The target here is RelE, an addiction module toxin from Actinomycetes, and its sequence reads: MTWQIELDDDARKALRKLDKPTAQRIVKKLREVEALADPTDMGKPLTANRAGFWVYRVGDYRLVCDIQFGRLVVLVIEVQHRSENYR

The binder is a 90-residue minibinder, and the starting design was: MSEDERVTAEIMRLLEEELKVPYSKAAAAKVRYLYVLYAGGDISFERFAKRAQRYFVRQQAASLRRSGKPVSGLEEFSERLREILKRVLQ

In silico complex, binder last:
């Protein structure tokens, strides 16, 4: 299985605002997720129900992703500092 | 079809029909994500609407630029988008 990372516009903009070391740590995490046979193995579901969104943590940041099994795409919906949750 | 999928599809249908926003998987994923947060009580309708407005206004402005059209009417577009969300969610 070959997964691809895609960033939505919000996630892309958030990454550009981060200092380089933090952005690099986030990219490294995403590459690790991309390499998994099942990307959900490194994440936690956003809700207990079948919403399909998964959360990965990198330091004080959380990455919210839509795991699109039919396309083999991990779509990063949001990159957010934990203190800014649900803004 | 789950509730979040039905609600998302309804919103996307109205955005396409009334605001001529073309369907995209990225836009549908964003709407579904916001709905999951809203339905779970994590965000209010106001925050749902504000985030959705920000996302779609940005996409609309970019679309107008790519088409060589004047970037105008964004406030009305944003208000109409909010009304669609209010109609579906409240």
């Amino acid at each position: 299985m070959t997964w691809q990372i895609e960033l939505d516009d919000d996630a892309r903009k958030a990454l550009r605002k981060l200092d380089k070391p933090t952005a690099q740590r986030i990219v490294k995490k995403l590459r690790e997720v991309e390499a998994l046979a099942d990307p959900t193995d490194m994440g936690k579901p956003l809700t207990a129900n079948r919403a399909g969104f998964w959360v990965y943590r990198v330091g004080d940041y959380r990455l919210v992703c839509d795991i699109q099994f039919g396309r083999l795409v991990v779509l990063v919906i949001e990159v957010q500092h934990r203190s800014e949750n649900y803004r | 079809m789950s509730e979040d999928e039905r609600v998302t599809a309804e919103i996307m249908r109205l955005l396409e029909e009334e605001l001529k926003v073309p369907y995209s998987k990225a836009a549908a994923a964003k709407v579904r994500y916001l709905y999951v947060l809203y339905a779970g009580g994590d965000i209010s309708f106001e925050r749902f609407a504000k985030r959705a407005q920000r996302y779609f206004v940005r996409q609309q402005a970019a679309s107008l630029r790519r088409s060589g059209k004047p970037v105008s009417g964004l406030e009305e577009f944003s208000e109409r988008l909010r009304e669609i969300l209010k109609r579906v969610l409240q």

Every structure and every binding outcome described here was computed, not measured. In the starting model, the binder laid its second and third helices against the target. Tyr33, in the middle of helix 2, sat among the target's Leu46, Phe53, Val64, Ile77 and Glu78. Lys30 and Arg32 flanked it, pairing with acidic target residues, while Arg51 and Arg58 on helix 3 did the same with Glu78 and with Asp9 and Asp10. Near the turn between the helices, Leu37, Asp42 and Ile43 rested on the target's Tyr86. This design served as the baseline at the outset, and each design below was compared with the best one so far.

The first design combined Ala29 to Tyr, Asp42 to Gly and Arg47 to Met. Ala29 lay lightly against the target's Phe53, Asp66, Leu75 and Ile77, Asp42 touched Tyr86, and Arg47 lay on Arg87. In comparison to the baseline, the binder carrying these three substitutions showed a large predicted loss of affinity for the target. The model did not settle on a reliable placement, so the new contacts can't be read. One possible reason is that a bulky tyrosine had little room where a small alanine had been.

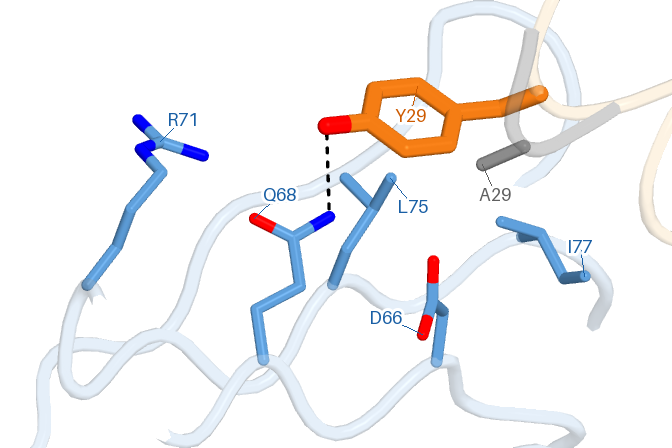
Ala29 to Tyr near the target's Asp66, Gln68, Arg71, Leu75 and Ile77, with the old side chain in gray, the new one in orange and the target's residues in blue. Each close-up shows one of several predicted models, with close polar atoms joined by dashes; the text goes by what most predictions agree on, which may be fewer bonds.

Next came Asp4 to Asn, Ala29 to Thr and Tyr33 to Ile. Asp4 only grazed the target's Arg50, Ala29 was the same small contact as before, and Tyr33 filled the central patch while hydrogen bonding to Glu78. In simulations of the complex with the target, this variant was predicted to bind far less favorably than the baseline. Its placement was again unreliable. Isoleucine has neither an aromatic ring nor a hydroxyl, which may have cost the center of the interface, though the three changes can't be separated.

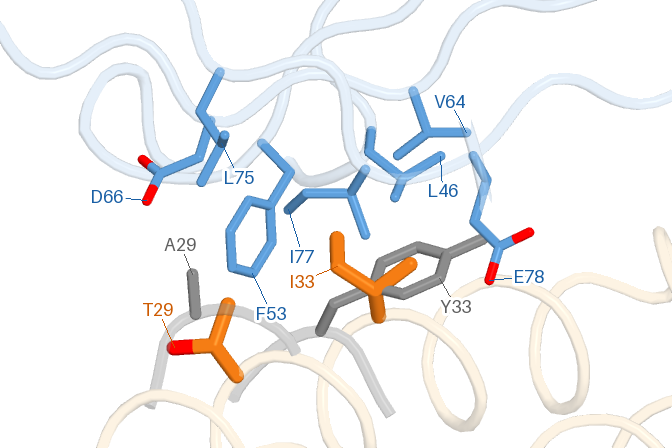
Tyr33 to Ile and Ala29 to Thr, with the target's Leu46, Phe53, Val64, Asp66, Leu75, Ile77 and Glu78.

The third design changed two positions on helix 3, Arg47 to Glu and Lys50 to Glu. Arg47 lay against the target's Arg87, and Lys50 had no lasting contact. The Arg47 to Glu, Lys50 to Glu variant should bind the target about as well as the baseline, which was kept. Neither glutamate made a lasting contact, and Ile43 also let go of Tyr86. These contacts at the rim probably contributed little to begin with.

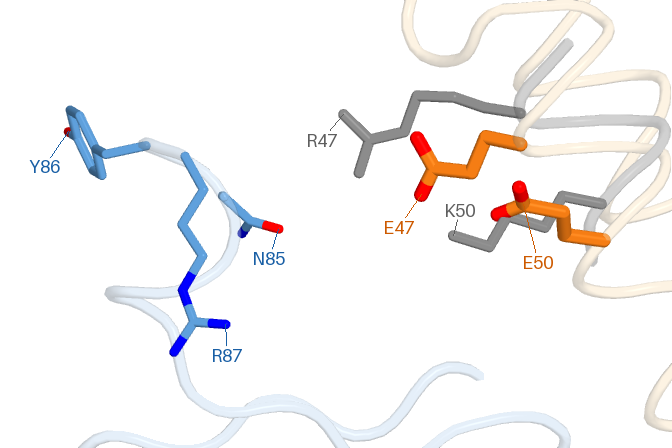
Arg47 to Glu and Lys50 to Glu, near the target's Asn85, Tyr86 and Arg87.

Lys30 to Trp, Arg32 to Tyr and Asp42 to Val followed. Lys30 formed salt bridges with the target's Asp8 and Asp10 and reached the backbone of Ile77, Arg32 paired with Asp66 and lay on Phe53, and Asp42 touched Tyr86. The modeled complex suggests that this trio, versus the baseline, greatly loosens binding to the target. No dependable pose emerged. The design removed two positive charges that had faced acidic residues, a plausible source of the loss.

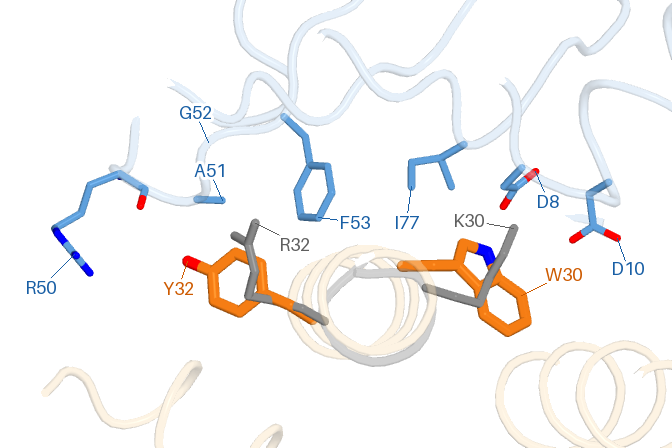
Lys30 to Trp and Arg32 to Tyr, laid onto the earlier design's pose, with the target's Asp8, Asp10, Arg50, Ala51, Gly52, Phe53 and Ile77.

The next design paired Arg32 to Val with Asp42 to Asn, at two positions already described. Predicted binding of the target by this binder deteriorated badly. Here the contacts were readable: Val32 still rested on Phe53 and Asn42 still touched Tyr86, but the salt bridge with Asp66 was gone. Because valine is uncharged, that missing partner is the likeliest explanation. Lys30 and Ile43 also lost some of their packing.

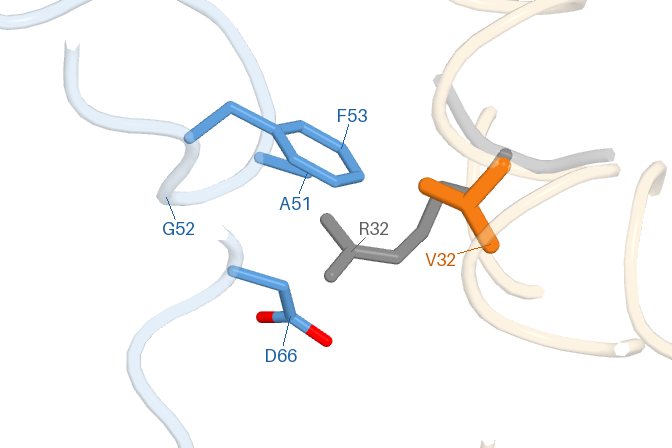
Arg32 to Val, with the target's Ala51, Gly52, Phe53 and Asp66.

Val7 to Ile, Lys25 to Phe and Gln59 to Arg were then made together. Val7, on helix 1, had no lasting contact with the target, Lys25 lay along Arg71, and Gln59 just reached Asp9. The predicted outcome of the three substitutions for engagement of the target was an improvement, and this design became the new baseline. Phe25 stayed on Arg71, Arg59 formed a salt bridge with Asp9, and Tyr55 gained a hydrogen bond to Asp8. A positive charge facing an aspartate may explain part of the gain, but the three changes were not tested apart.

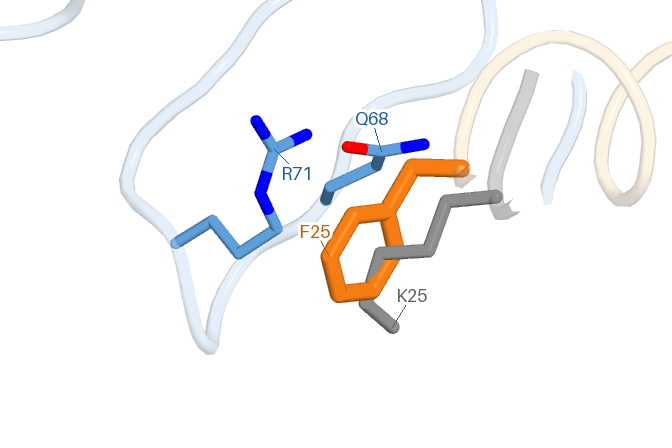
Lys25 to Phe, with the target's Gln68 and Arg71.

From that baseline, one design carried Phe25 to Asp, Arg32 to Ile and Leu37 to Phe. Phe25 covered Arg71, Leu37 lightly met Leu46 and Tyr86, and Arg32 now hydrogen bonded to the backbone of Ala51 as well as pairing with Asp66. In comparison to the baseline, the binder carrying them showed a large predicted loss of affinity for the target. The pose was not trustworthy. As with valine, isoleucine cannot pair with Asp66, which may again have mattered.

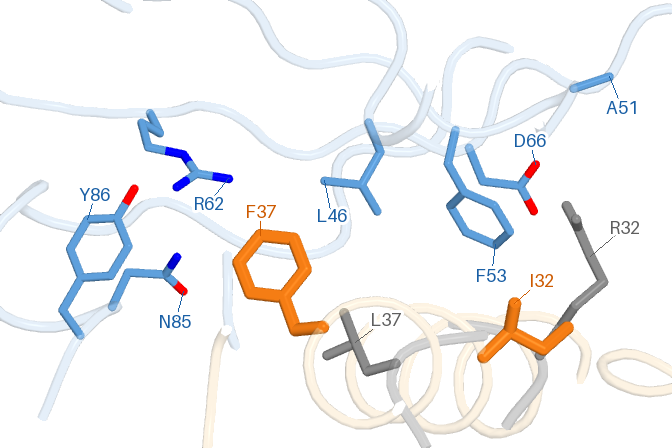
Arg32 to Ile and Leu37 to Phe, with the target's Leu46, Ala51, Phe53, Arg62, Asp66, Asn85 and Tyr86.

Another joined Tyr33 to Arg with Arg58 to His. Tyr33 still occupied the central patch, and Arg58 paired with Asp10 despite the nearby positive charge of Lys13. In simulations of the complex with the target, the double variant was predicted to bind far less favorably than the baseline. The binder shifted to a different pose, in which Arg33 paired with Asp8 and His58 had no lasting contact. A charged side chain probably suits this largely greasy patch poorly.

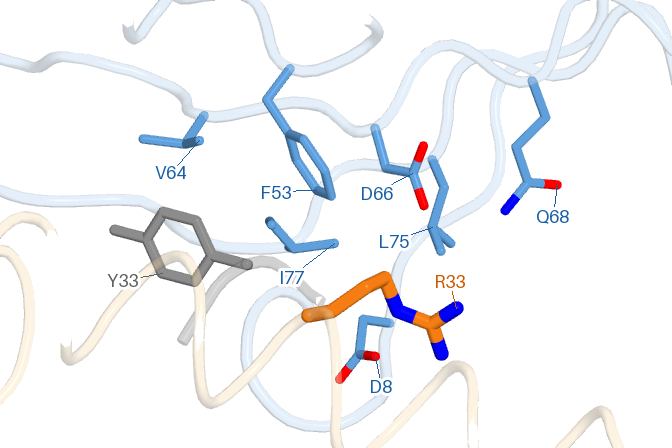
Tyr33 to Arg, with the target's Asp8, Phe53, Val64, Asp66, Gln68, Leu75 and Ile77.

Ala26 to Lys and Gln60 to Arg came next. Ala26 lightly touched Asp8 and Leu75, and Gln60 had no lasting contact. The Ala26 to Lys, Gln60 to Arg variant should bind the target more tightly than the baseline, and it took over that role. Lys26 formed a salt bridge with Glu6, hydrogen bonded to the backbone of Leu7 and lay along Leu75, while Arg60 still touched nothing steadily. The new charge pairing probably outweighed the nearness of the target's Arg12.

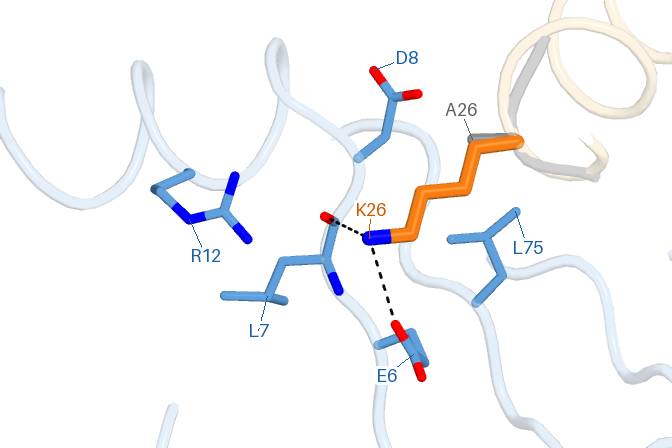
Ala26 to Lys, with the target's Glu6, Leu7, Asp8, Arg12 and Leu75.

The following design held Ala29 to Lys, Gly40 to Ser and Tyr55 to Trp. Ala29 sat on Asp66, Gly40 grazed Arg50, and Tyr55 packed against Asp8 and Asp10 with a hydrogen bond to Asp8. The modeled complex suggests that these changes, versus the baseline, greatly loosen binding to the target. Lys29 did gain a salt bridge with Asp66, but Trp55 lost the hydrogen bond, Phe25 left Arg71, and Lys26 lost Glu6. The new salt bridge apparently did not make up for those losses.

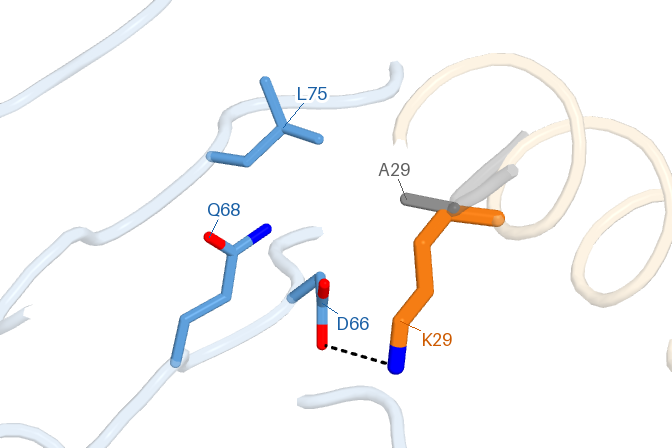
Ala29 to Lys, with the target's Asp66, Gln68 and Leu75.

Tyr33 to Arg returned alongside Gly40 to Tyr and Arg51 to Trp. Tyr33 now hydrogen bonded to Gln80, Gly40 still only grazed Arg50, and Arg51 paired with Glu78 and reached the backbone of Arg87. Predicted binding of the target by this binder deteriorated sharply. No credible placement was found, so the contacts explain little. Losing Arg51's charge opposite Glu78 may have added to the trouble at position 33.

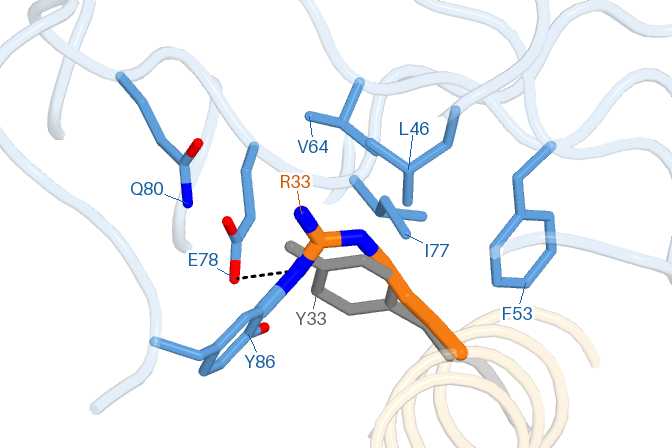
Tyr33 to Arg, with the target's Leu46, Phe53, Val64, Ile77, Glu78, Gln80 and Tyr86.

Lys30 to Ala, Tyr55 to Asp and Arg58 to Asn were grouped next. Lys30 now bridged to both Asp10 and Glu78, Tyr55 lay on Asp8 and Asp10, and Arg58 paired with Asp10. The predicted outcome of this trio for engagement of the target was a large loss. Ala30 touched nothing steadily, Asn58 only grazed Lys13, and Asp55 sat close to Asp10, where like charges should repel. The group removed positive charge and added negative charge beside an acidic patch, which probably hurt.

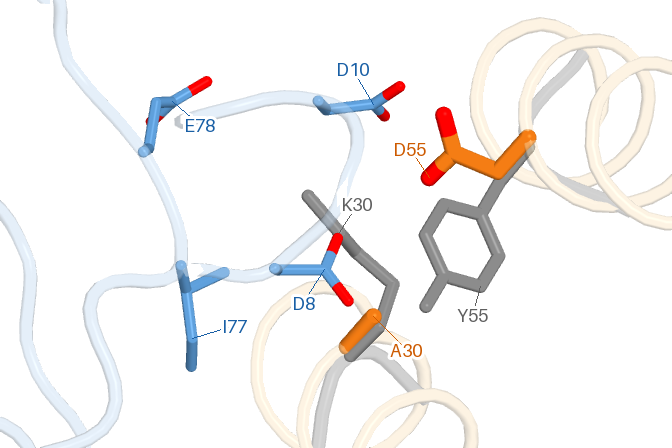
Lys30 to Ala and Tyr55 to Asp, with the target's Asp8, Asp10, Ile77 and Glu78.

Then came Phe25 to Tyr, Tyr33 to Phe and Arg54 to Tyr. Phe25 lay on Gln68 and Arg71, Tyr33 was as before, and Arg54 paired with Asp10. In comparison to the baseline, this binder showed a predicted loss of affinity for the target, plain but not among the largest. Tyr25 and Phe33 kept their packing, but Phe33 has no hydroxyl to reach Gln80, and Tyr54 lost the salt bridge. Those missing polar contacts are the probable cause.

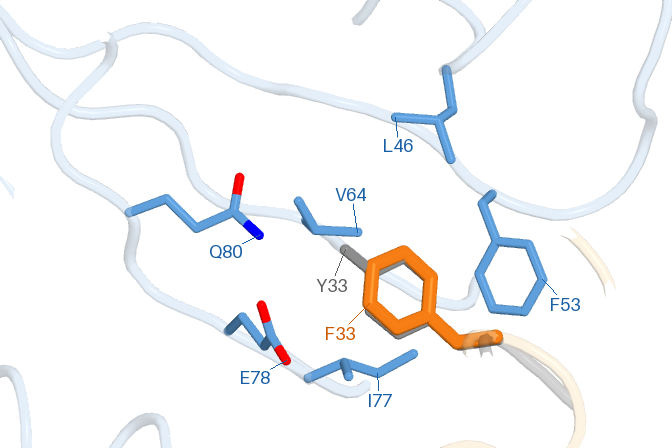
Tyr33 to Phe, with the target's Leu46, Phe53, Val64, Ile77, Glu78 and Gln80.

Phe25 to Pro and Lys26 to Ala altered two neighbors on helix 2, the first resting on Gln68 and Arg71, the second paired with Glu6 and reaching the backbone of Leu7. In simulations of the complex with the target, this pair was predicted to bind less favorably than the baseline. Pro25 and Ala26 made only faint contacts. Both are smaller than the residues they replaced, and alanine cannot pair with Glu6, which may account for the loss.

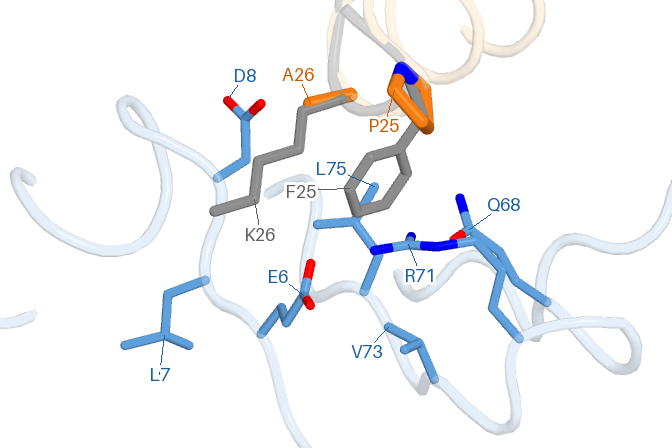
Lys26 to Ala and Phe25 to Pro, with the target's Glu6, Leu7, Asp8, Gln68, Arg71, Val73 and Leu75.

Ala29 to Gln was combined with Lys30 to Phe, replacing the small residue on Asp66 and the lysine between Asp10 and Glu78. The double variant should bind the target far less tightly than the baseline. Gln29 gained a hydrogen bond to Asp66, and Phe30 packed on Ile77 and Glu78, but both of Lys30's salt bridges vanished. An aromatic ring could cover the surface there, but probably without answering its negative charge.

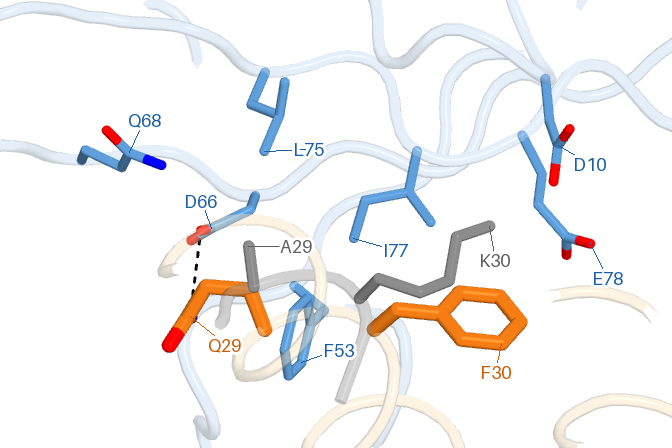
Lys30 to Phe and Ala29 to Gln, with the target's Asp10, Phe53, Asp66, Gln68, Leu75, Ile77 and Glu78.

Another design brought together Phe25 to Tyr, Lys30 to Thr and Leu37 to Phe. Phe25 and Lys30 held the contacts already described, and Leu37 lightly touched Leu46. The modeled complex suggests that the trio, versus the baseline, greatly loosens binding to the target. Tyr25 kept its packing and Phe37 settled more firmly on Leu46, but Thr30 only brushed Asp8 and Ile77. A short, uncharged side chain could not replace lysine's salt bridges, which likely weighed most.

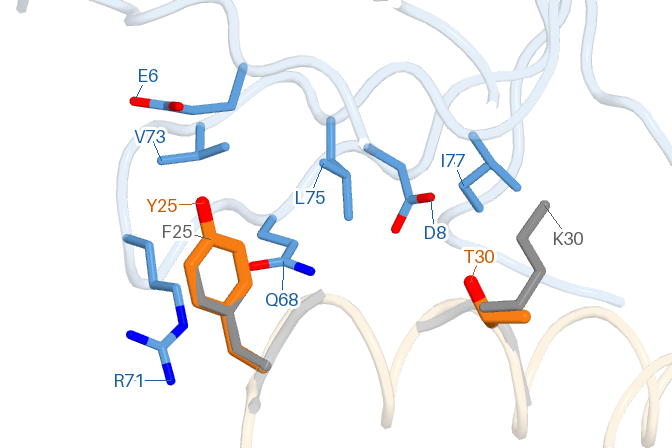
Phe25 to Tyr and Lys30 to Thr, with the target's Glu6, Asp8, Gln68, Arg71, Val73, Leu75 and Ile77.

The best design overall was therefore the one that added Ala26 to Lys and Gln60 to Arg to the earlier Val7 to Ile, Lys25 to Phe and Gln59 to Arg. It is predicted to bind far better than the starting design, and its sequence is: MSEDERITAEIMRLLEEELKVPYSFKAAAKVRYLYVLYAGGDISFERFAKRAQRYFVRRRAASLRRSGKPVSGLEEFSERLREILKRVLQ

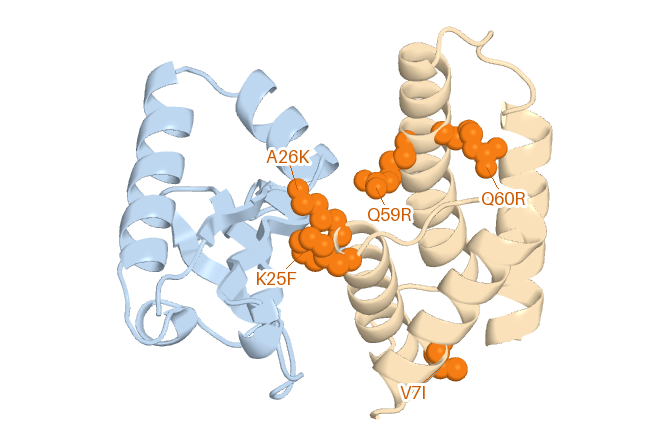
The whole final complex, with the target in pale blue, the binder in pale orange and the side chains that differ from the start as orange spheres.

What this target appears to want is positive charge around an aromatic center. The predictions favor a long, positively charged side chain at position 30, facing Asp10 and Glu78: tryptophan, alanine, phenylalanine and threonine all appeared in designs with large losses, though always with other changes. They favor arginine at 32, where it meets Asp66 and Phe53; tyrosine, valine and isoleucine all came with large losses, and valine's is the clearest because its partner change kept its contact. Tyrosine suits position 33, offering both a ring and a hydroxyl, and isoleucine, arginine and phenylalanine all came with losses.

Toward the start of helix 2, phenylalanine at 25 and lysine at 26 belong to the best design, with lysine answering Glu6. On helix 3, arginines at 51, 54, 58 and 59 face acidic residues, and tyrosine at 55 sits against Asp8 and Asp10. The evidence for each of these is shared with other substitutions. Position 29 is best left small, since tyrosine, threonine, lysine and glutamine all appeared in designs with large losses, even when they gained a contact with Asp66. Positions 47 and 50 seem more forgiving, at least toward glutamate. Above all, the predictions advise against giving up positive charge opposite the target's acidic residues, or placing negative charge beside them.